# Mutating an antibody Fv against a Bacillaceae IDEAL domain-containing protein

Target, an IDEAL domain-containing protein from Bacillaceae: MENVKNHYKSLLLDYQEASRVFIETGRMSLLAYALERLEQFERKFIEAYSLEELLELQLELFPDGTLTTSEVI

Starting antibody Fv: VH: EVQLVQSGAEVKKPGESLKISCKGSGYNFPRSFMAWVRQMPGKGLEWMGMIFPASGHTRYSPSFQGQVTISADKSITTAYLQWSSLKASDTAMYYCARIIVATGFAMDYWGQGTLVTVSS VL: DIVMTQTPLSSPVTLGQPASISCRSSQSLVDENGNTYLSWLQQRPGQPPRLLIYKVSNRFSGVPDRFSGSGAGTDFTLKISRVEAEDVGVYYCMQDFENPRTFGGGTKVEIK

In silico complex, binder last:
């Protein structure tokens, strides 16, 4: 679980940095890659556990909610 | 299911402030970008800028830098466009639009528009 | 800034006949991975714009197959194979390659 938490945190931080680069430049390739990896992890996590557990993990890693979201299915 | 719902039409006088809103639903609002687009009466489309709601980072078109403020409140899934002092030349239709990676960062869903009329 | 130039400005078309709209960018819209970032929007009278085509040739969800996009590099075309009454409106190309995003000047399609 610690290794899973650390990996997810790194994916969220990569996405945040790639988003910053995208907003500045408007060019996409870093962000598309970061998002693909992030969404793949989240999909696998939800399949193995649940959406509720993913949301709890997001808040544990980023308690101020800066990278947390509700998913709409 | 994705919806962008904008605040209602506004009639203002020059010098007044204004903040219009765009509420997104049916998608992951903080992780999607939101753009604002102006359409002056009888004219084409002009990209004003964009925001990443998760971080609050913004980017403006050079033509609009310093003229407006784009912001968001992710807790209520709402983006904003605001003026501190309106001019008659701000009379236009204003649209919000979502930007996501799945469409190559095209503006895929658009709000219904907010008509802003500024007259003496 | 990337300048987008559309032709024609107006395209009156007989109902049921094809329409063709051109868009040219002032620089290549192709990234390092070979992807090209050009979209087409439709704005019907009194309505907001809606996405028709993204990345040159991909139809967005709910867009009829009479709409098709093509092109490469800096030259792009939107075609409507058989114009219907609901296709009246203004069509815009837009580059999604870099900020600031920029639009073509628009092409008005109308029934003659």
């Amino acid at each position: 679980m610690e290794n899973v938490k650390n990996h997810y945190k790194s994916l969220l931080l990569d996405y945040q940095e790639a988003s910053r680069v995208f907003i500045e430049t408007g060019r996409m390739s870093l962000l598309a890659y970061a998002l693909e990896r992030l969404e793949q992890f989240e999909r696998k996590f939800i399949e193995a556990y649940s959406l509720e557990e993913l949301l709890e993990l997001q808040l544990e890693l980023f308690p101020d909610g800066t990278l947390t979201t509700s998913e709409v299915i | 299911e994705v919806q962008l719902v904008q605040s209602g039409a506004e009639v203002k006088k020059p010098g007044e402030s204004l903040k219009i809103s765009c509420k997104g639903s049916g998608y992951n609002f903080p992780r999607s970008f939101m753009a604002w687009v102006r359409q002056m009466p009888g004219k084409g489309l002009e990209w004003m800028g964009m925001i990443f709601p998760a971080s609050g980072h913004t980017r403006y078109s050079p033509s609009f830098q310093g003229q407006v403020t784009i912001s968001a409140d992710k807790s209520i899934t709402t983006a904003y466009l605001q003026w501190s002092s309106l001019k008659a030349s701000d009379t236009a239709m204003y649209y919000c639009a979502r930007i996501i990676v799945a469409t190559g960062f095209a503006m895929d869903y658009w709000g219904q528009g907010t008509l802003v009329t500024v007259s003496s | 800034d990337i300048v987008m130039t559309q032709t024609p400005l107006s395209s009156p078309v007989t109902l049921g006949q094809p329409a063709s709209i051109s868009c040219r960018s002032s620089q290549s819209l192709v990234d390092e991975n070979g992807n090209t970032y050009l979209s087409w929007l439709q704005q019907r009278p009194g309505q907001p714009p809606r996405l028709l085509i993204y990345k040159v040739s991909n139809r967005f969800s709910g867009v009829p197959d009479r709409f098709s996009g093509s092109g490469a590099g800096t030259d792009f075309t939107l075609k409507i194979s058989r114009v219907e009454a609901e296709d009246v409106g203004v069509y815009y190309c837009m580059q999604d390659f870099e900020n600031p995003r920029t639009f073509g000047g628009g092409t008005k399609v109308e029934i003659k």

The site centred on target Phe22 and Ile23, the turn at Gly26 and Arg27, and the following helix from Met28 onward. The heavy chain covered the hydrophobic surface and reached target Glu42 and Thr69, while the light chain lay against the turn.

All structures and binding outcomes here came from computation, not measurement. Numbering runs sequentially along each chain rather than by an antibody scheme. Binder residues are labelled heavy-chain or light-chain.

## Candidate 1: light-chain asparagine 99 to threonine

In CDR-L3, light-chain Asn99 hydrogen-bonded to the target backbone at Ile23 and Thr25 and rested against Thr25 and Gly26. Threonine left predicted binding about the same and was not kept. It only grazed target Phe22 and Gly26, and the pose shifted. The contacts did not explain why losing those bonds cost so little.

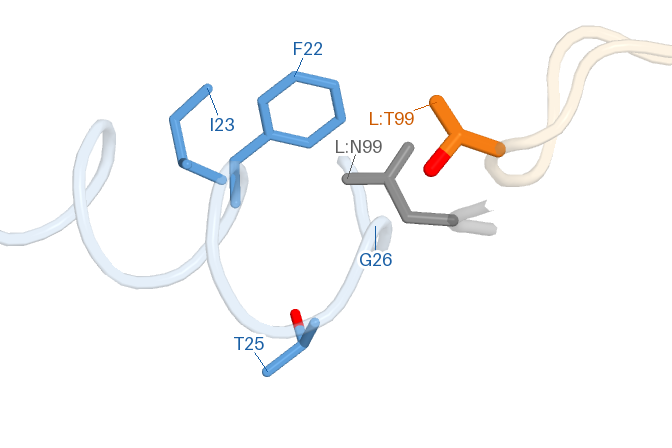
Light-chain asparagine 99 (old side chain, gray) to threonine (new, orange), with target Phe22, Ile23, Thr25 and Gly26 (blue). Only one of the repeated predictions is pictured each time, with dashes for its possible hydrogen bonds; the text goes by what most predictions agree on, which may be fewer bonds.

## Candidate 2: heavy-chain glycine 26 to methionine

Heavy-chain Gly26, in CDR-H1, scarcely reached target Val72. The candidate was predicted to bind about as tightly as the start, which remained the running best. Methionine merely brushed target Ile73, probably too peripheral a contact to matter.

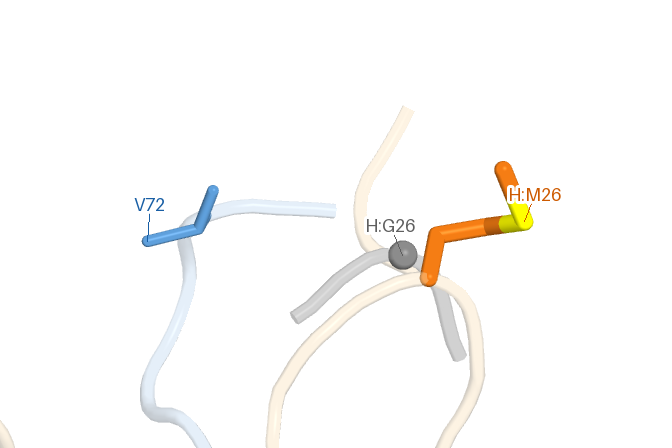
Heavy-chain glycine 26 to methionine, near target Val72.

## Candidate 3: heavy-chain phenylalanine 52 to asparagine

The ring of heavy-chain Phe52, in CDR-H2, lay against target Tyr15 and Ser19. With asparagine, the Fv was predicted to bind far more tightly and became the running best. The new side chain contacted target Ile23 instead. A compact polar group may have fitted beside this helix better than a bulky ring.

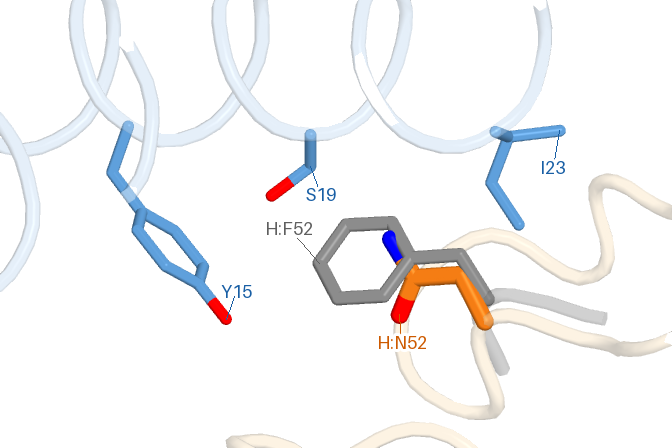
Heavy-chain phenylalanine 52 to asparagine, with target Tyr15, Ser19 and Ile23.

## Candidate 4: heavy-chain asparagine 52 to aspartate

Heavy-chain Asn52 now sat against target Ile23. Aspartate made little difference to predicted binding, so asparagine stayed. The contact persisted, suggesting that the two residues' shared shape mattered more than charge.

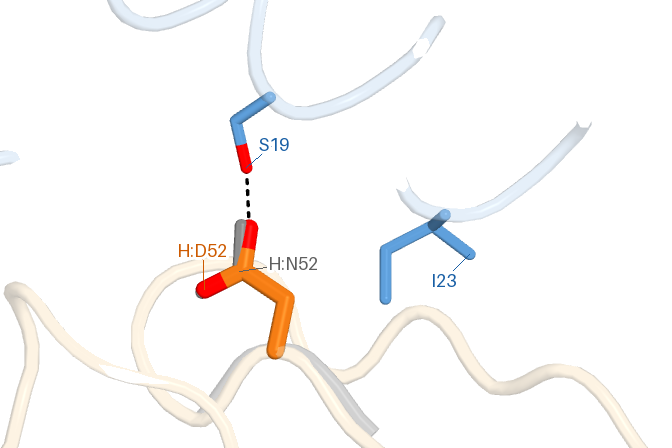
Heavy-chain asparagine 52 to aspartate, with target Ser19 and Ile23.

## Candidate 5: heavy-chain proline 30 to leucine and glycine 104 to methionine

Heavy-chain Pro30 in CDR-H1 touched target Thr69, and heavy-chain Gly104 in CDR-H3 grazed target Met28. The double mutant was predicted to bind more tightly, and both mutations entered the running best. Leucine kept the Thr69 contact, while methionine packed against Met28. That added hydrophobic contact may have helped, but neither mutation was tested alone.

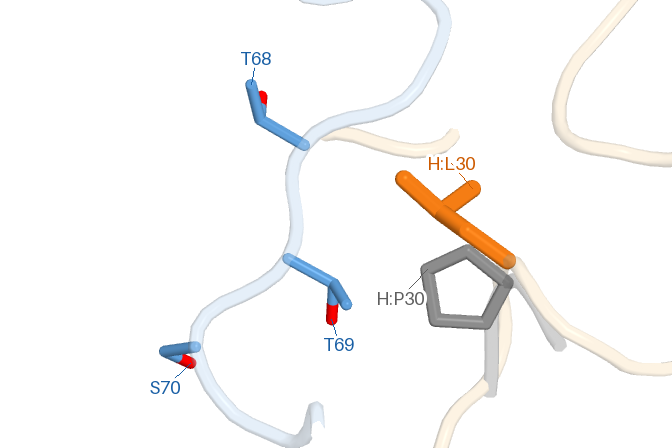
Heavy-chain proline 30 to leucine, with target Thr68, Thr69 and Ser70.

## Candidate 6: light-chain asparagine 99 to arginine

Light-chain Asn99 still held the target backbone at Ile23 and Thr25. The arginine variant was predicted to bind far more weakly and was dropped. Arginine bonded to the backbone of target Phe22 instead, and light-chain Arg101 lost its hydrogen bond and packing with target Gly26. A second long, positive side chain probably disturbed its neighbour's hold on the turn.

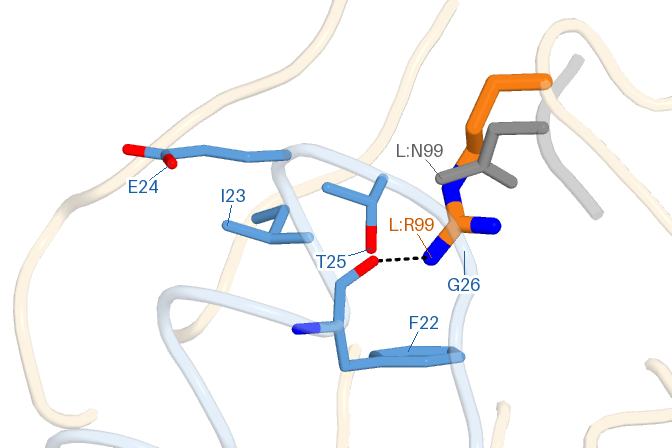
Light-chain asparagine 99 to arginine, with target Phe22 through Gly26.

## Candidate 7: heavy-chain isoleucine 51 to leucine and light-chain glutamate 98 to tyrosine

Heavy-chain Ile51 in CDR-H2 had only marginal contact with target Ile23, whereas light-chain Glu98 in CDR-L3 formed a salt bridge with target Arg27. Predicted binding weakened, and neither mutation was kept. Leucine remained marginal, and tyrosine lay against Arg27 without pairing its charge. Losing the bridge plausibly outweighed new contacts from heavy-chain His57, though the mutations were not separated.

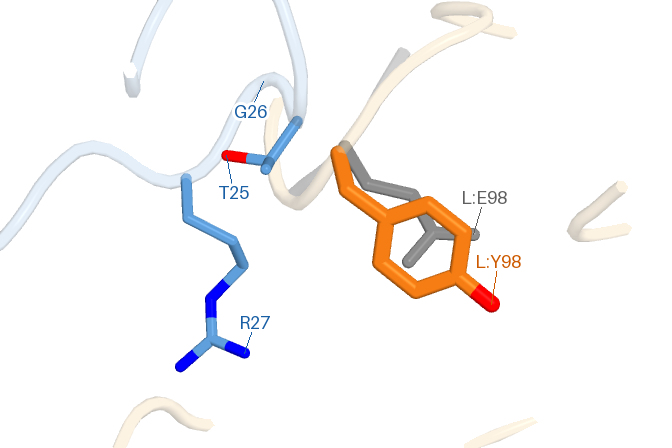
Light-chain glutamate 98 to tyrosine, with target Thr25, Gly26 and Arg27.

## Candidate 8: heavy-chain tyrosine 27 to lysine

In CDR-H1, heavy-chain Tyr27 just reached target Glu71. Lysine gave similar predicted binding, and the running best stood. It packed against Glu71 without forming a salt bridge, and such contact near the target's tail may have been worth little.

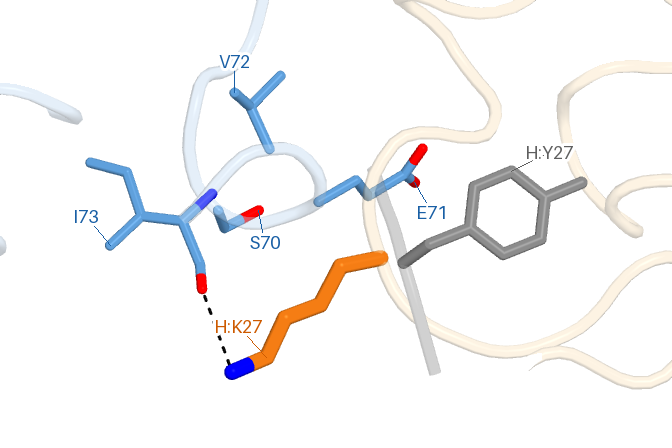
Heavy-chain tyrosine 27 to lysine, with target Ser70 through Ile73.

## Candidate 9: heavy-chain asparagine 52 to serine

Heavy-chain Asn52 contacted target Ile23 in the running best. With serine, the Fv was predicted to bind much more weakly, so asparagine was retained. Serine still touched Ile23, but CDR-H1 gained contacts while the light chain lost some at target Thr25 and Gly26. Serine may have been too small to seat the Fv as asparagine and aspartate did.

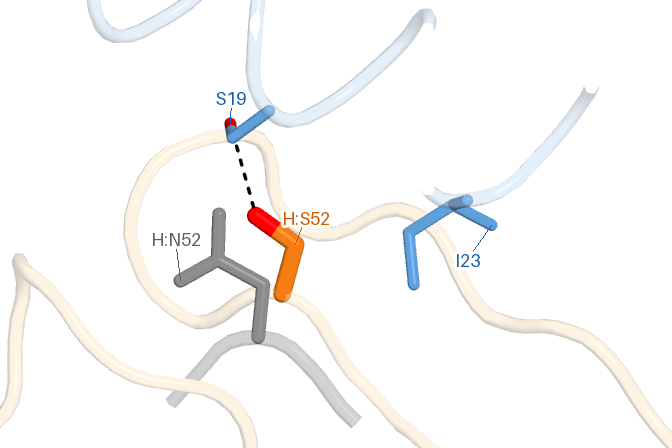
Heavy-chain asparagine 52 to serine, with target Ser19 and Ile23.

## Candidate 10: heavy-chain methionine 104 to glutamate

Heavy-chain Met104 leaned on target Met28. Predicted binding hardly moved with glutamate, and methionine stayed. Glutamate kept that contact, perhaps through its methylene groups, so a fully hydrophobic side chain seemed unnecessary.

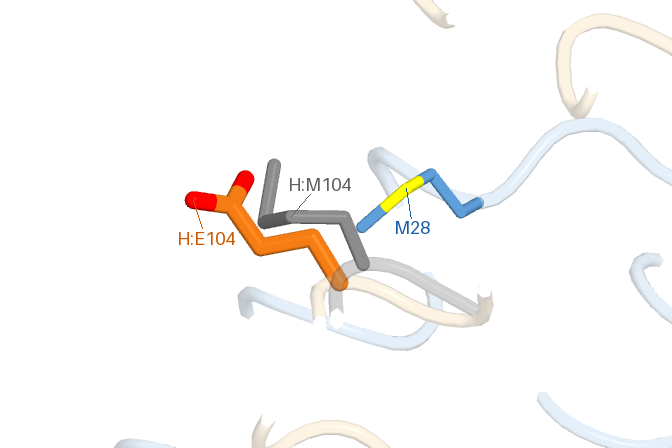
Heavy-chain methionine 104 to glutamate, beside target Met28.

## Candidate 11: heavy-chain histidine 57 to tyrosine and light-chain asparagine 99 to serine

Heavy-chain His57 in CDR-H2 touched target Ile23, and light-chain Asn99 bonded to the target backbone at Ile23 and Thr25. This pair was predicted to bind far more weakly and was discarded. The complex could not be modelled reliably, so neither the new contacts nor each mutation's share could be established.

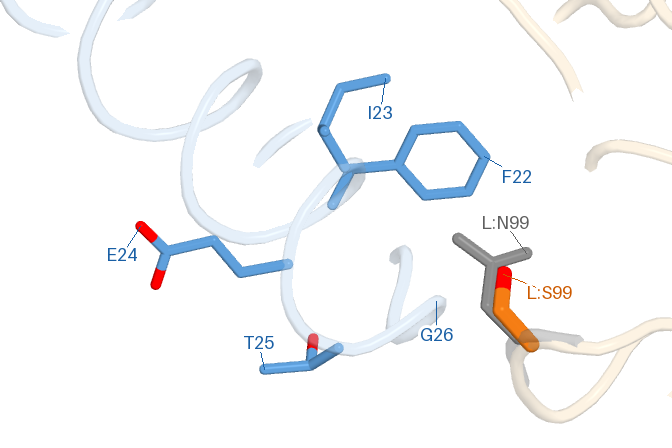
Light-chain asparagine 99 to serine, with target Phe22 through Gly26.

## Candidate 12: light-chain glutamate 32 to arginine

From CDR-L1, light-chain Glu32 hydrogen-bonded to target Ser29. The charge reversal left predicted binding essentially unchanged and was not adopted. Arginine only skimmed Ser29, suggesting that the original bond contributed little.

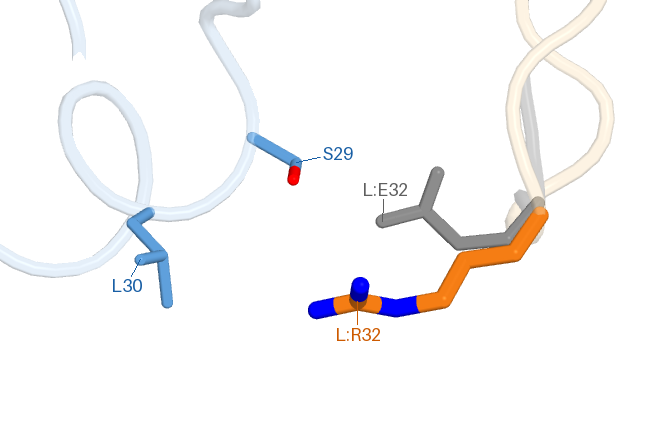
Light-chain glutamate 32 to arginine, with target Ser29 and Leu30.

## Candidate 13: heavy-chain arginine 31 to tyrosine

Heavy-chain Arg31 in CDR-H1 lay against target Tyr15 and Leu38 and formed a salt bridge with Glu42. The tyrosine candidate was predicted to bind more weakly and was set aside. Tyrosine contacted target Tyr15 and the loop from Leu67 to Thr69, hydrogen-bonding to that loop's backbone. These gains apparently did not repay the lost charge pair and Leu38 contact.

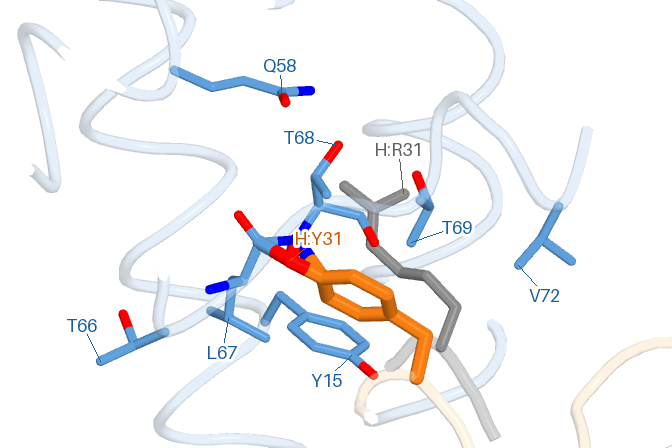
Heavy-chain arginine 31 to tyrosine, with target residues including Tyr15 and Thr66 through Thr69.

## Candidate 14: heavy-chain methionine 50 to isoleucine

In CDR-H2, heavy-chain Met50 covered target Phe22 and Ile23. The mutant was predicted to bind about as tightly as the running best and did not replace it. Isoleucine covered the same pair, so either hydrophobic side chain seemed adequate.

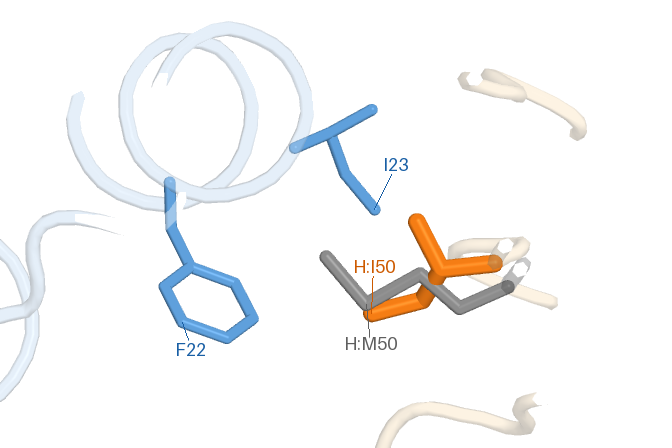
Heavy-chain methionine 50 to isoleucine, with target Phe22 and Ile23.

## Candidate 15: heavy-chain leucine 30 to phenylalanine

Heavy-chain Leu30 rested on target Thr69. Phenylalanine brought no clear change in predicted binding, and leucine remained. The ring made only glancing contact with target Tyr15 and Thr68, consistent with a tolerant edge position.

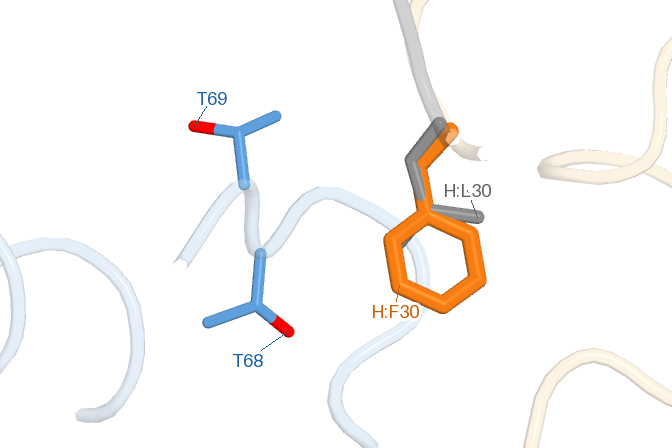
Heavy-chain leucine 30 to phenylalanine, with target Thr68 and Thr69.

## Candidate 16: heavy-chain arginine 59 to asparagine

Heavy-chain Arg59 in CDR-H2 touched target Ile23 and formed a salt bridge with Glu24. Predicted binding held level with asparagine, which was not carried forward. It kept the Ile23 contact and hydrogen-bonded to the backbone of both target residues, possibly offsetting the lost bridge.

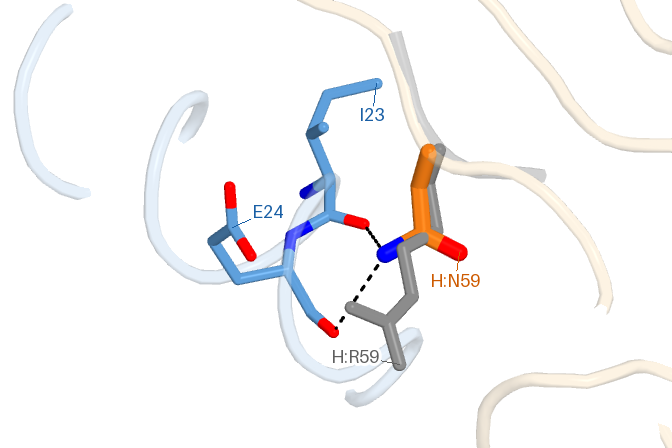
Heavy-chain arginine 59 to asparagine, with target Ile23 and Glu24.

## Candidate 17: heavy-chain valine 101 to glutamate

Heavy-chain Val101 in CDR-H3 met target Ala32 and Leu35. The glutamate variant was predicted to bind comparably, leaving the running best unchanged. It retained the Leu35 contact but approached the like charge of target Glu39. Gains elsewhere, including a hydrogen bond between heavy-chain His57 and target Glu24, may have compensated.

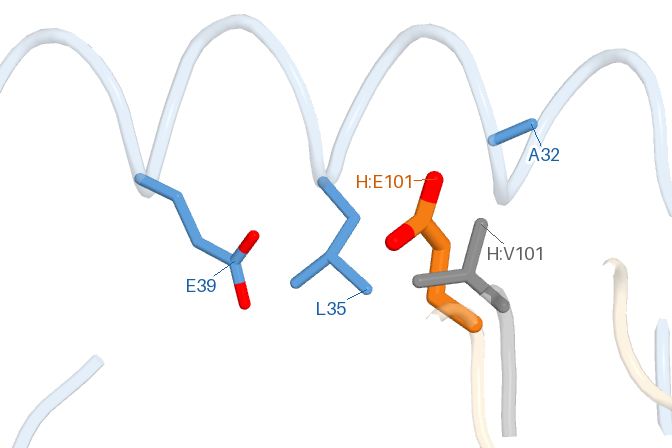
Heavy-chain valine 101 to glutamate, with target Ala32, Leu35 and Glu39.

## Candidate 18: heavy-chain phenylalanine 105 to glycine

Heavy-chain Phe105 in CDR-H3 packed against target Phe22, Met28 and Leu31. With glycine, the Fv was predicted to bind more tightly and became the running best. Glycine hardly reached target Met28, but heavy-chain Val101 gained contact with that residue, and light-chain Arg101 with target Phe22. Removing the ring may have let neighbouring residues settle closer.

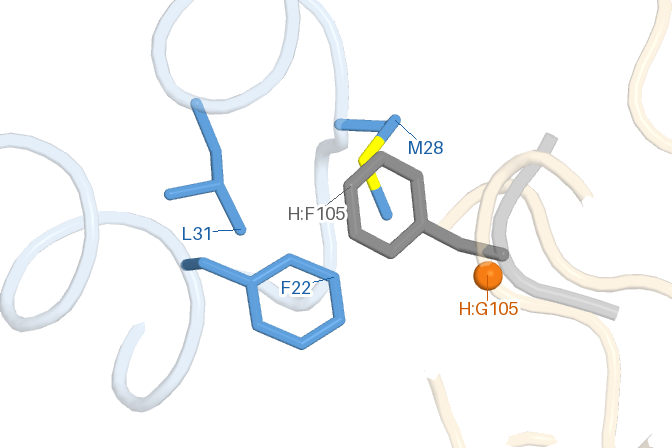
Heavy-chain phenylalanine 105 to glycine, with target Phe22, Met28 and Leu31.

## The overall best design

Candidate 18 was the best overall: VH: EVQLVQSGAEVKKPGESLKISCKGSGYNFLRSFMAWVRQMPGKGLEWMGMINPASGHTRYSPSFQGQVTISADKSITTAYLQWSSLKASDTAMYYCARIIVATMGAMDYWGQGTLVTVSS VL: DIVMTQTPLSSPVTLGQPASISCRSSQSLVDENGNTYLSWLQQRPGQPPRLLIYKVSNRFSGVPDRFSGSGAGTDFTLKISRVEAEDVGVYYCMQDFENPRTFGGGTKVEIK

It carried four heavy-chain mutations: proline 30 to leucine, phenylalanine 52 to asparagine, glycine 104 to methionine and phenylalanine 105 to glycine. It was predicted to bind far more tightly than the start, with a confidently modelled interface.

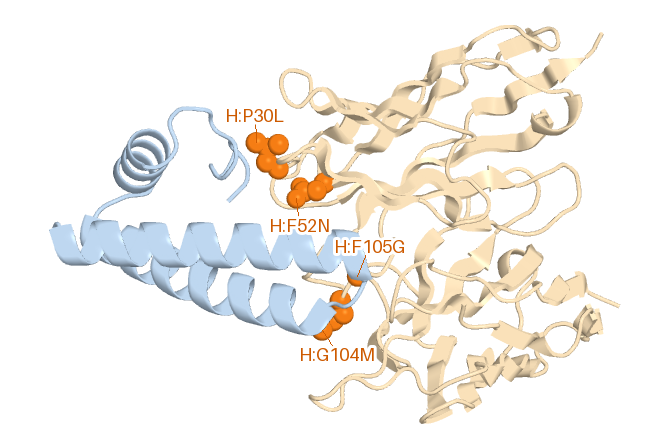
The whole final complex, with the target pale blue, the binder pale orange and side chains that differ from the start as orange spheres.

## What this target wants from a binder

The predictions favored hydrophobic cover without excess bulk. Heavy-chain Phe33 and Met50 covered target Phe22 and Ile23, with isoleucine an acceptable substitute for the methionine, while heavy-chain Val101 lay along the next helix. The clearest preference was at heavy-chain 52, where asparagine or aspartate did much better than phenylalanine or serine. Glycine was favored over phenylalanine at heavy-chain 105. Heavy-chain Leu30 and Met104 helped as a pair, though each tolerated replacement and neither was a main contact in the final model.

Around this core, the predictions favored keeping two charge pairs: heavy-chain Arg31 with target Glu42 and, less certainly, light-chain Glu98 with target Arg27. At the target's turn, they favored asparagine or threonine at light-chain 99, with light-chain Arg101 bonded to the backbone of target Gly26. They argued against arginine at light-chain 99 and against trading either charge pair for tyrosine, and offered little reward for reaching toward the target's tail.